Designing a nanobody against a Clostridium DUF1292 protein

A site built largely from β-strands poses a mixed chemical problem. Nonpolar side chains lie beside charged ones, so a binder must cover the former without depriving the latter of water or polar partners. The target here, a DUF1292 domain-containing protein from Clostridium, presented such a surface to a nanobody. All structures and effects on binding described here were computed, not measured.

Target sequence: MDFSSLVIMEKDKENGVIKGELGSYSVLEGTNFVKKLYCVDGDVSLFFDTDKDVLEWEFSAIYDLFNVEALTSLGYIVEEFDEEYNPTWVVKFKFDEEHEEMRAVLNEVCSIIDKQMKKVFEDIKGKEEDYK

Starting nanobody: EVQLVESGGGVVQPGGSLRLSCAASGFTVSDAFLYWYRQAAGIERELIASITNTGSTNYVDSVKGRFTISRDNSENTMYLQMNSLRAEDTGLYYCAAYLFGPDIPEILYWGQGTLVTVSS

This is the structural model for those sequences.
Amino acid sequence: MDFSSLVIMEKDKENGVIKGELGSYSVLEGTNFVKKLYCVDGDVSLFFDTDKDVLEWEFSAIYDLFNVEALTSLGYIVEEFDEEYNPTWVVKFKFDEEHEEMRAVLNEVCSIIDKQMKKVFEDIKGKEEDYK
Amino acid sequence: EVQLVESGGGVVQPGGSLRLSCAASGFTVSDAFLYWYRQAAGIERELIASITNTGSTNYVDSVKGRFTISRDNSENTMYLQMNSLRAEDTGLYYCAAYLFGPDIPEILYWGQGTLVTVSS
């Protein structure tokens, strides 16, 4: 059984309390990397990380080599969120009330995350000495 | 460590009743938002019922009046009582939990689902 769903939760901008779900969307791949997904005043924030613990040198290498341009070239805002144990980023985009349009954005973002996460773990191989 | 296990699915005639259970571990059900979703073949999973950490409930129109979500904090279990079942209620039923708190992913956690078949 191959099912993945992401839910966008509405978060109150003044007190941060989760108000409830805005929508649930079938996403084909990459959902395992998503760690938070919420909307504040129409602005969606999708947090993703490496989905596994990384070594200290890998932390720096992954932040350096992860291809954020794969997302930013499509108009997404991507920021590092270095308050976590593992490399973490936030992707920002607008909430779309049209279900299929929002689902398409989530699928695009998560597909790119999946591909680029696999790529970065290959790209860091042999680079330990550069990040010690 | 967070785990949700559904049970109670089966085959039932139209007009019949079933009670689904969702046993939770790794968190306390009274600290979460809890949900039932269902998925018919070939369509996207849909939310059908919710209960907040304070006990407030909500239902989609197609099940309102027929289905009741509840929880038992002493058993750490959520339930879905389904009455007046119809053929269109056939599908895979999932429980889900949204957890809050420091140092925990703030996403839905899903069970594996339990199959309900309403035979005509």

Residues are numbered sequentially along each chain, not by an antibody scheme. In the starting model, binder Phe33 in the CDR1 loop lay against target Ile18, while binder Tyr35 touched target Met9 and hydrogen-bonded to target Glu21. The CDR3 loop met target Val7, Met9, Ile18, Lys35 and Lys36. The binder's framework added contacts through Tyr37, Glu44, Arg45, Leu47 and Trp110. All mutations were made in the binder, each set on the running best, which was initially this design.

1. With F33Y, Y98F, F100D and E106D in place, the binder was predicted to fall far short of the running best. Binder Tyr98 had rested on target Met9 and Ile18, and binder Glu106 had lain against target Lys36 while pairing its backbone with that of target Lys35. The mutant could not be placed reliably on the target, so its new contacts were unknown.

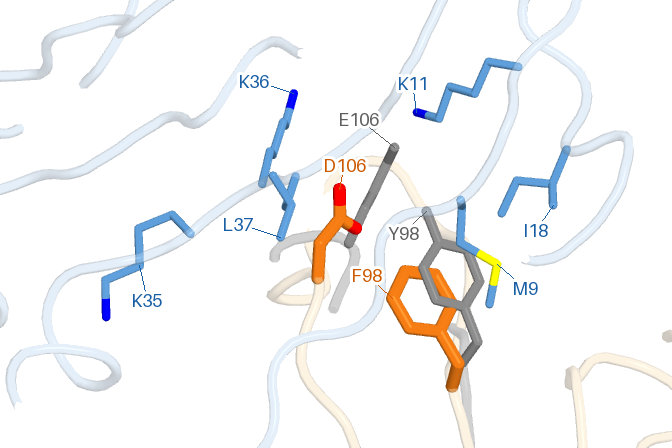
E106D and Y98F, with old side chains gray and new ones orange, near target Met9, Ile18, Lys35 and Lys36 in blue. These views use one predicted model apiece and draw its polar contacts as dashes; the text counts only contacts that most of the models share.

2. The sequence containing E106D and L108Y was predicted to bind much more loosely. Binder Leu108 had made a nonpolar contact with target Val7. Tyrosine may have been too bulky there, or aspartate too short at binder position 106, but no dependable model emerged to distinguish these possibilities.

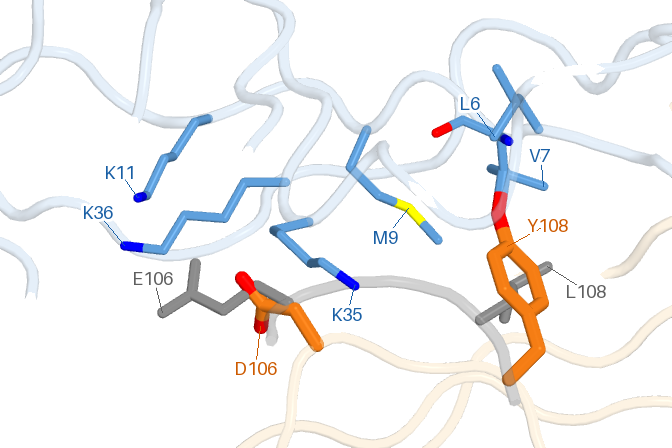
L108Y and E106D beside target Val7, Met9, Lys35 and Lys36.

3. Following Y98I and L108W, the target was expected to be bound far less well than by the running best. These mutations removed the ring facing target Met9 and Ile18 and introduced a large one at the position facing target Val7. The binding mode became uncertain, suggesting that hydrophobicity alone could not substitute for shape.

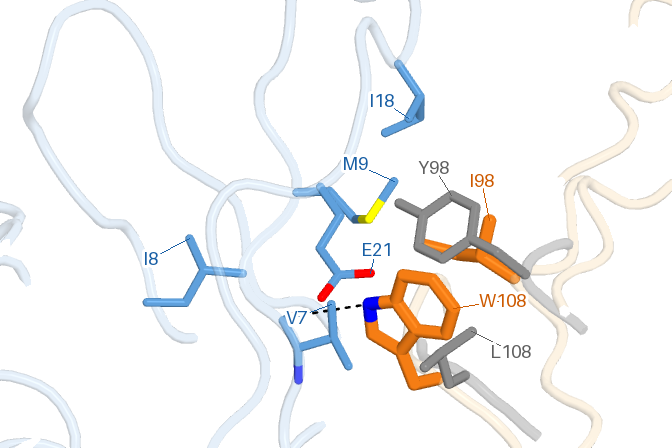
L108W and Y98I near target Val7, Met9 and Ile18.

4. For the mutant carrying F100G and L108I, predicted affinity was far lower than that of the running best. No clear arrangement of the complex emerged. Binder Phe100 had made no lasting target contact, but glycine may have loosened CDR3; alternatively, the branching of isoleucine may have suited target Val7 poorly.

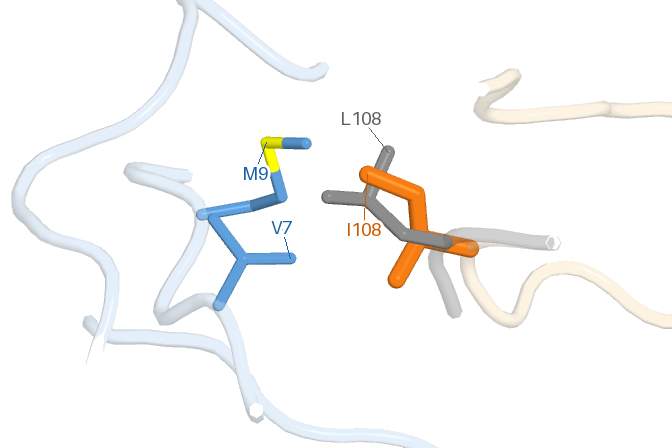
L108I, overlaid on the earlier design's pose, beside target Val7 and Met9.

5. With F33Q, Y35K, Y98F and E106Y in place, the binder was predicted to underperform the running best. The CDR1 rings that had covered target Ile18 and Met9 gave way to flexible polar side chains. Lost packing was a plausible cause, although the mutant's placement was unresolved and CDR3 had changed too.

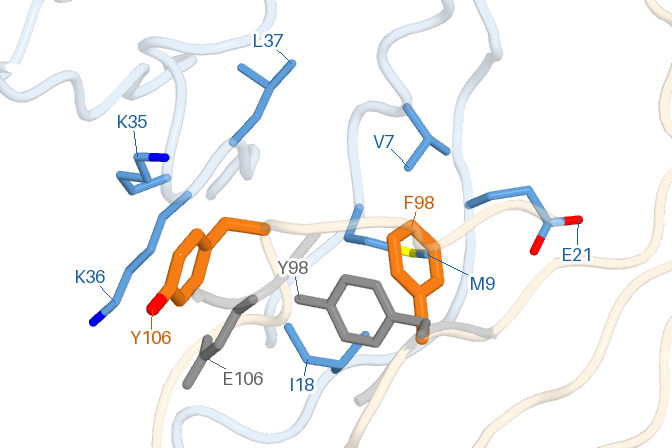
E106Y and Y98F, superimposed on the earlier pose, near target Met9, Ile18, Lys35 and Lys36.

6. The sequence containing Y98F and E106D bound much more loosely in the prediction. Binder residue 98, previously against target Met9 and Ile18, lost only a hydroxyl, and residue 106, previously against target Lys36, only a methylene group. Even this conservative pair left no trustworthy complex, without needing the other mutations of mutant 1.

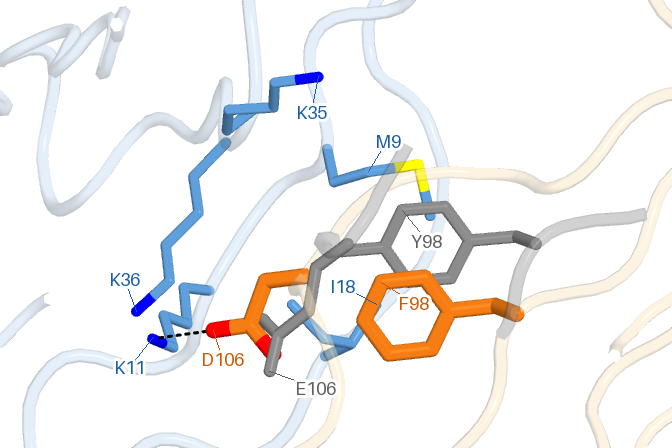
E106D and Y98F with target Met9, Lys11, Ile18, Lys35 and Lys36.

7. Following F33M and I107Q, binding was expected to be far poorer. Binder Phe33 had touched target Ile18, and binder Ile107 had leaned on target Lys35. A lysine's hydrocarbon stem offers a nonpolar surface that glutamine may cover less well, but the mutant's geometry was too uncertain to confirm this.

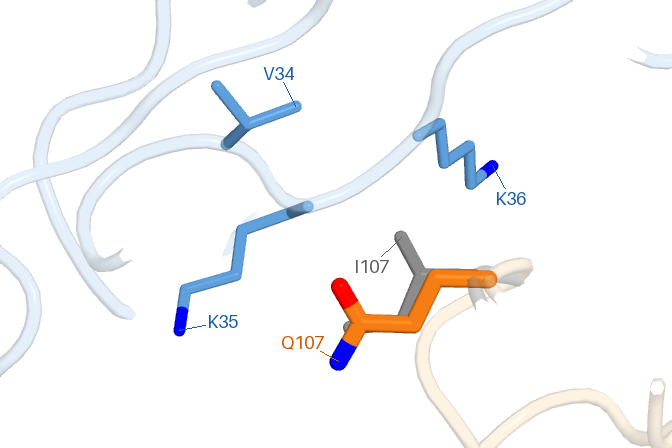
I107Q beside target Val34, Lys35 and Lys36.

8. The mutant combining Y35I, Y98M, E106W and I107E had a computed affinity far below that of the running best. All four original side chains had contacted the target, around either Met9 or Lys35 and Lys36. No convincing complex formed, so a glutamate at binder position 107 evidently did not compensate for what was removed.

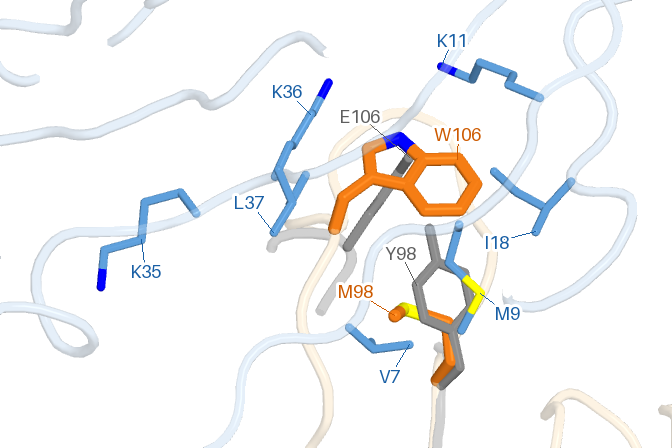
E106W and Y98M, laid onto the earlier pose, near target Met9, Ile18, Lys35 and Lys36.

9. With Y98A, E106M, I107L and L108V in place, the binder was predicted to trail the running best by a wide margin. Alanine removed the ring that had covered target Met9 and Ile18, and methionine removed a negative charge beside target Lys36. Either could have mattered, but the new contacts could not be established.

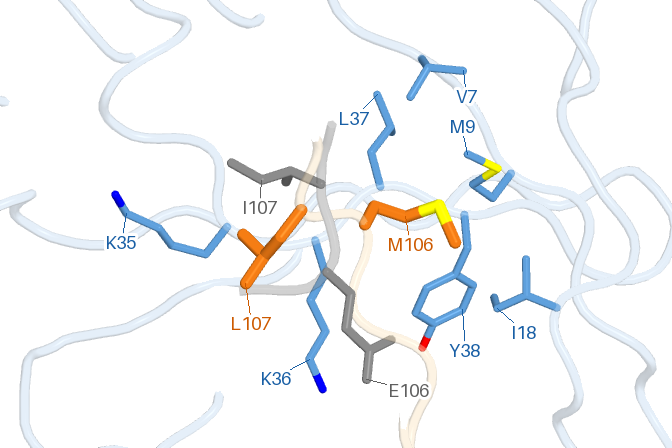
E106M and I107L, overlaid on the earlier pose, near target Lys35, Lys36 and Leu37.

10. The sequence containing F33L and L108V was predicted to bind much more tightly, and it became the running best. Binder Leu33 and Val108 kept their respective contacts with target Ile18 and Val7. Elsewhere, binder Tyr37 gained a hydrogen bond to target Glu21, and binder Arg45 shifted from target Phe3 to Ser5. Binder Glu44 met target Tyr25 and no longer lay close to the like charge of target Glu100. The smaller side chains may have let the whole nanobody settle more favorably, although neither mutation could be credited alone.

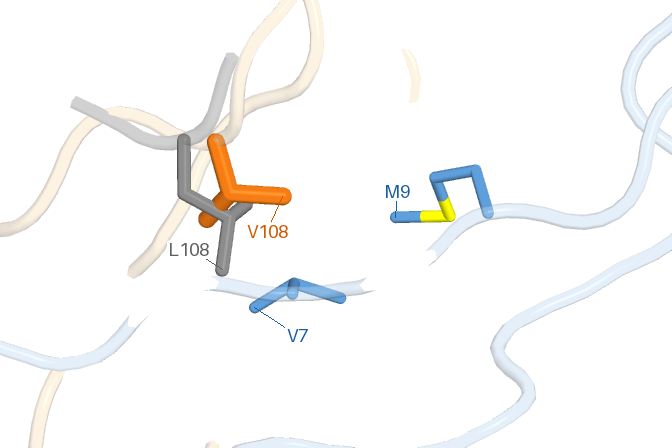
L108V beside target Val7 and Met9.

11. Following Y98F and E106D on this new background, the target was expected to be bound far less well. In the running best, binder Glu106 also formed a salt bridge with target Lys11, which the shorter aspartate might struggle to reach. As in mutant 6, the pair left the binding mode undefined.

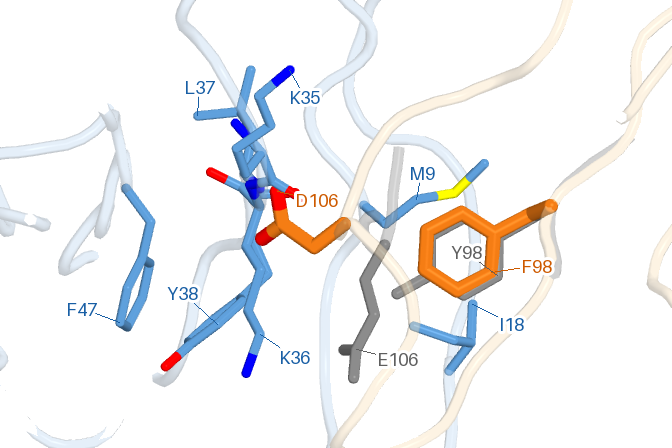
E106D and Y98F, superimposed on the earlier pose, with target Met9, Ile18, Lys35 and Lys36.

12. For Y35L with E106I, predicted affinity was far lower than for the running best. Binder Tyr35 had contacted target Met9, and binder Glu106 had engaged target Lys11, Lys35 and Lys36. Isoleucine cannot form a salt bridge, which may partly explain why the mutant found no reliable placement.

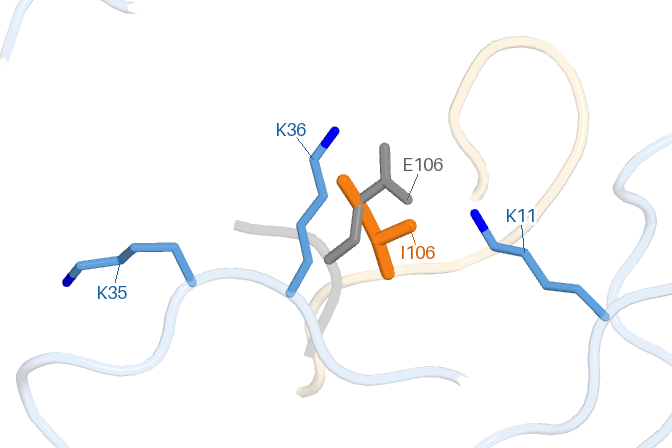
E106I, laid onto the earlier pose, near target Lys11, Lys35 and Lys36.

13. With Y35V, P105V, E106R and V108W in place, the binder was predicted to perform far worse than the running best. Binder Pro105 had rested on target Lys35 and probably stiffened the loop. Losing it, reversing the charge beside the target's lysines and adding bulk opposite target Val7 were all plausible liabilities, but the complex was too uncertain to separate them.

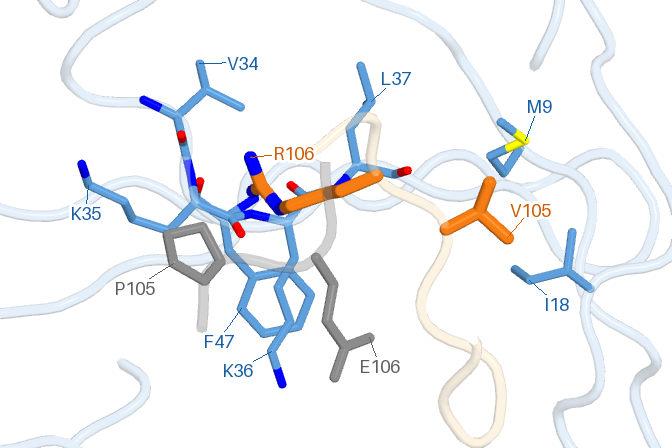
E106R and P105V, overlaid on the earlier pose, near target Val34, Lys35, Lys36 and Leu37.

14. The sequence containing F100D and E106D was computed to bind much more loosely. Binder Phe100 had only grazed target Ile18, whereas binder Glu106 had paired with target Lys11. The mutant had no well-defined position despite retaining Tyr98, which strengthened suspicion of E106D without excluding harm from the added charge at position 100.

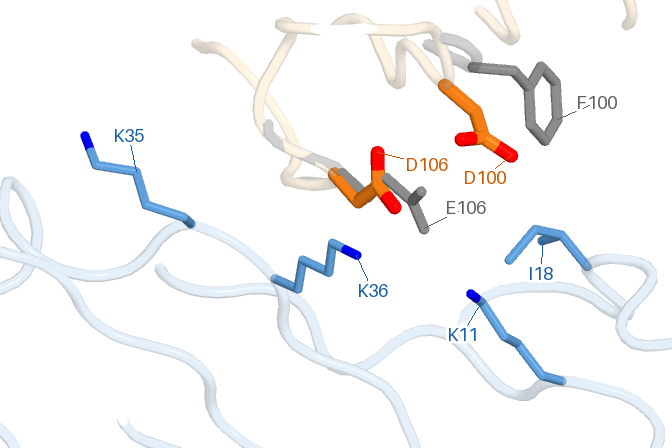
E106D and F100D with target Lys11, Ile18, Lys35 and Lys36.

15. Following Y35I and L99I, the target was expected to be bound better, and both mutations were carried forward. Binder Ile35 only brushed target Met9, against which tyrosine had packed, and binder residue 99 made no persistent contact before or after. Binder Leu33 also lost its contact with target Ile18. These changes did not explain the gain.

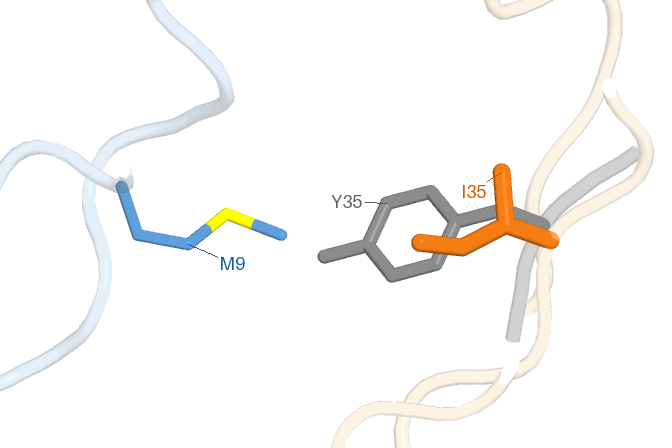
Y35I beside target Met9.

16. The mutant carrying Y98R, E106P, I107G and V108A had far lower predicted affinity. In the running best, binder Glu106 formed salt bridges with target Lys11 and Lys36 and backbone hydrogen bonds with target Lys35 and Leu37, while binder Ile107 covered target Val34 through Lys36. Proline lacks both the charge and the backbone NH, and glycine and alanine offer little packing surface. These losses probably contributed to the absence of a credible complex.

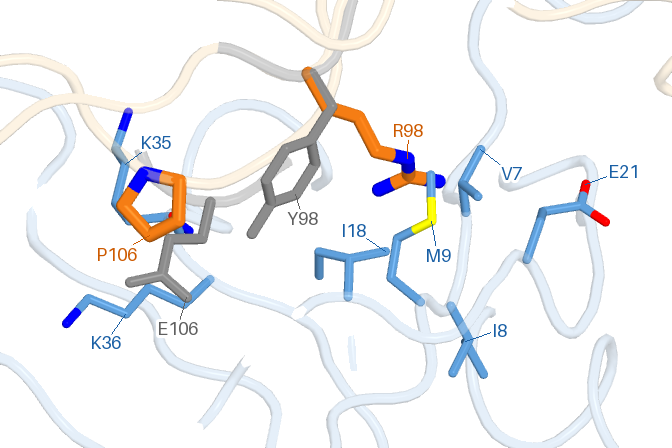
E106P and Y98R, superimposed on the earlier pose, near target Met9, Ile18, Lys35 and Lys36.

17. With I35W and V108F in place, the binder was predicted to fall far behind the running best. Both new rings lay against target Met9, and binder Phe108 retained the contact with target Val7. However, target Lys35 lost its packing with binder Pro105 and its backbone hydrogen bond with binder Glu106, and binder Tyr37 released target Glu21. Binder Glu44 gained a hydrogen bond to target His99 but again approached target Glu100. The extra bulk seemed to improve local packing by displacing the rest of the interface.

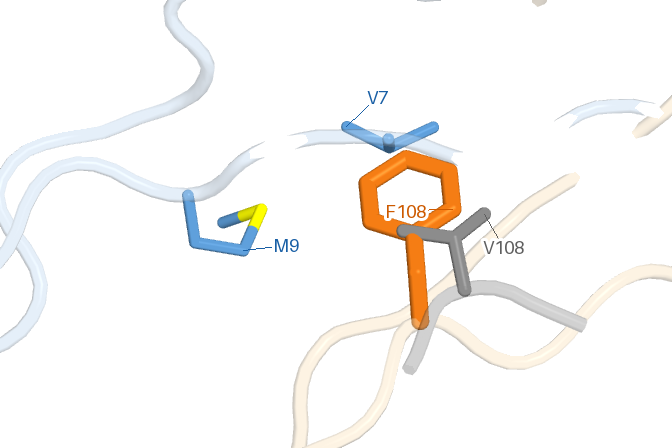
V108F beside target Val7 and Met9.

18. The sequence containing L33K, I35Y, T54D and S56D was predicted to bind more tightly, and it replaced the running best. Binder Leu33 had by then come to rest on target Met9; Lys33 instead formed a salt bridge with target Glu21. The restored binder Tyr35 packed against and hydrogen-bonded to the same glutamate, while binder Tyr37 lost its bond to it. Binder Glu44 gained a hydrogen bond to target His99, and binder Arg45 one to the backbone of target Phe3. CDR2 positions 54 and 56 made no steady contact before or after, so the pairing around target Glu21 was the likeliest explanation, though no mutation was isolated.

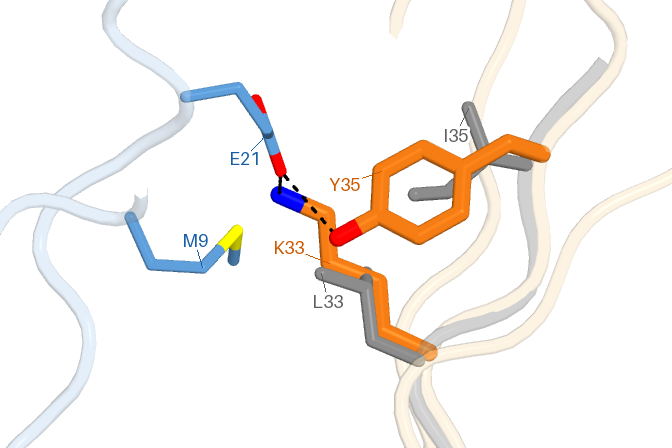
I35Y and L33K beside target Met9 and Glu21.

Mutant 18 was the best design overall, with a confidently modelled interface and far better predicted binding than the start. Its net mutations were F33K, T54D, S56D, L99I and L108V.

Final nanobody: EVQLVESGGGVVQPGGSLRLSCAASGFTVSDAKLYWYRQAAGIERELIASITNDGDTNYVDSVKGRFTISRDNSENTMYLQMNSLRAEDTGLYYCAAYIFGPDIPEIVYWGQGTLVTVSS

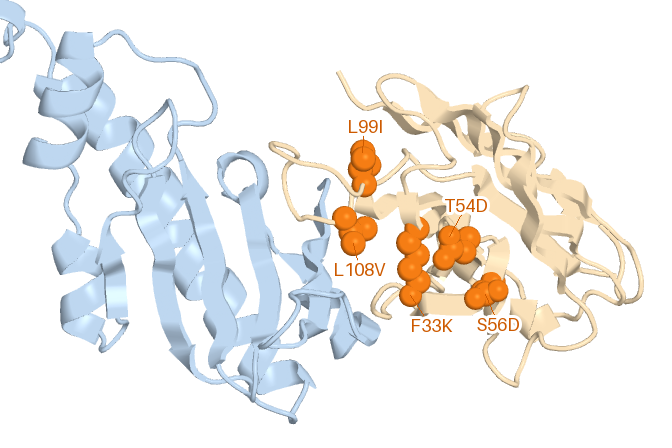
The final complex, with the target pale blue, the binder pale orange and side chains that differ from the start as orange spheres.

For this target, the predictions favored a CDR3 that paired its backbone with target Lys35 and Leu37. They favored glutamate at binder position 106 to reach target Lys11 and Lys36, flanked by nonpolar Pro105 and Ile107, with binder Tyr98 over target Met9 and Ile18 and a compact binder Val108 against target Val7. In CDR1, the preferred combination offered target Glu21 a positive charge from position 33 and a tyrosine hydroxyl from position 35, although aliphatic residues had also served at both. The framework completed the interface, with binder Glu44 engaging target Ser26, His99 and Arg103, and binder Arg45 and Trp110 holding target Ser5.

The predictions disfavored every mutant that replaced binder Tyr98, Phe100, Pro105, Glu106 or Ile107, or put an aromatic ring at position 108. Because those mutations always came with others, they are best treated as risks to avoid rather than as individually proven faults.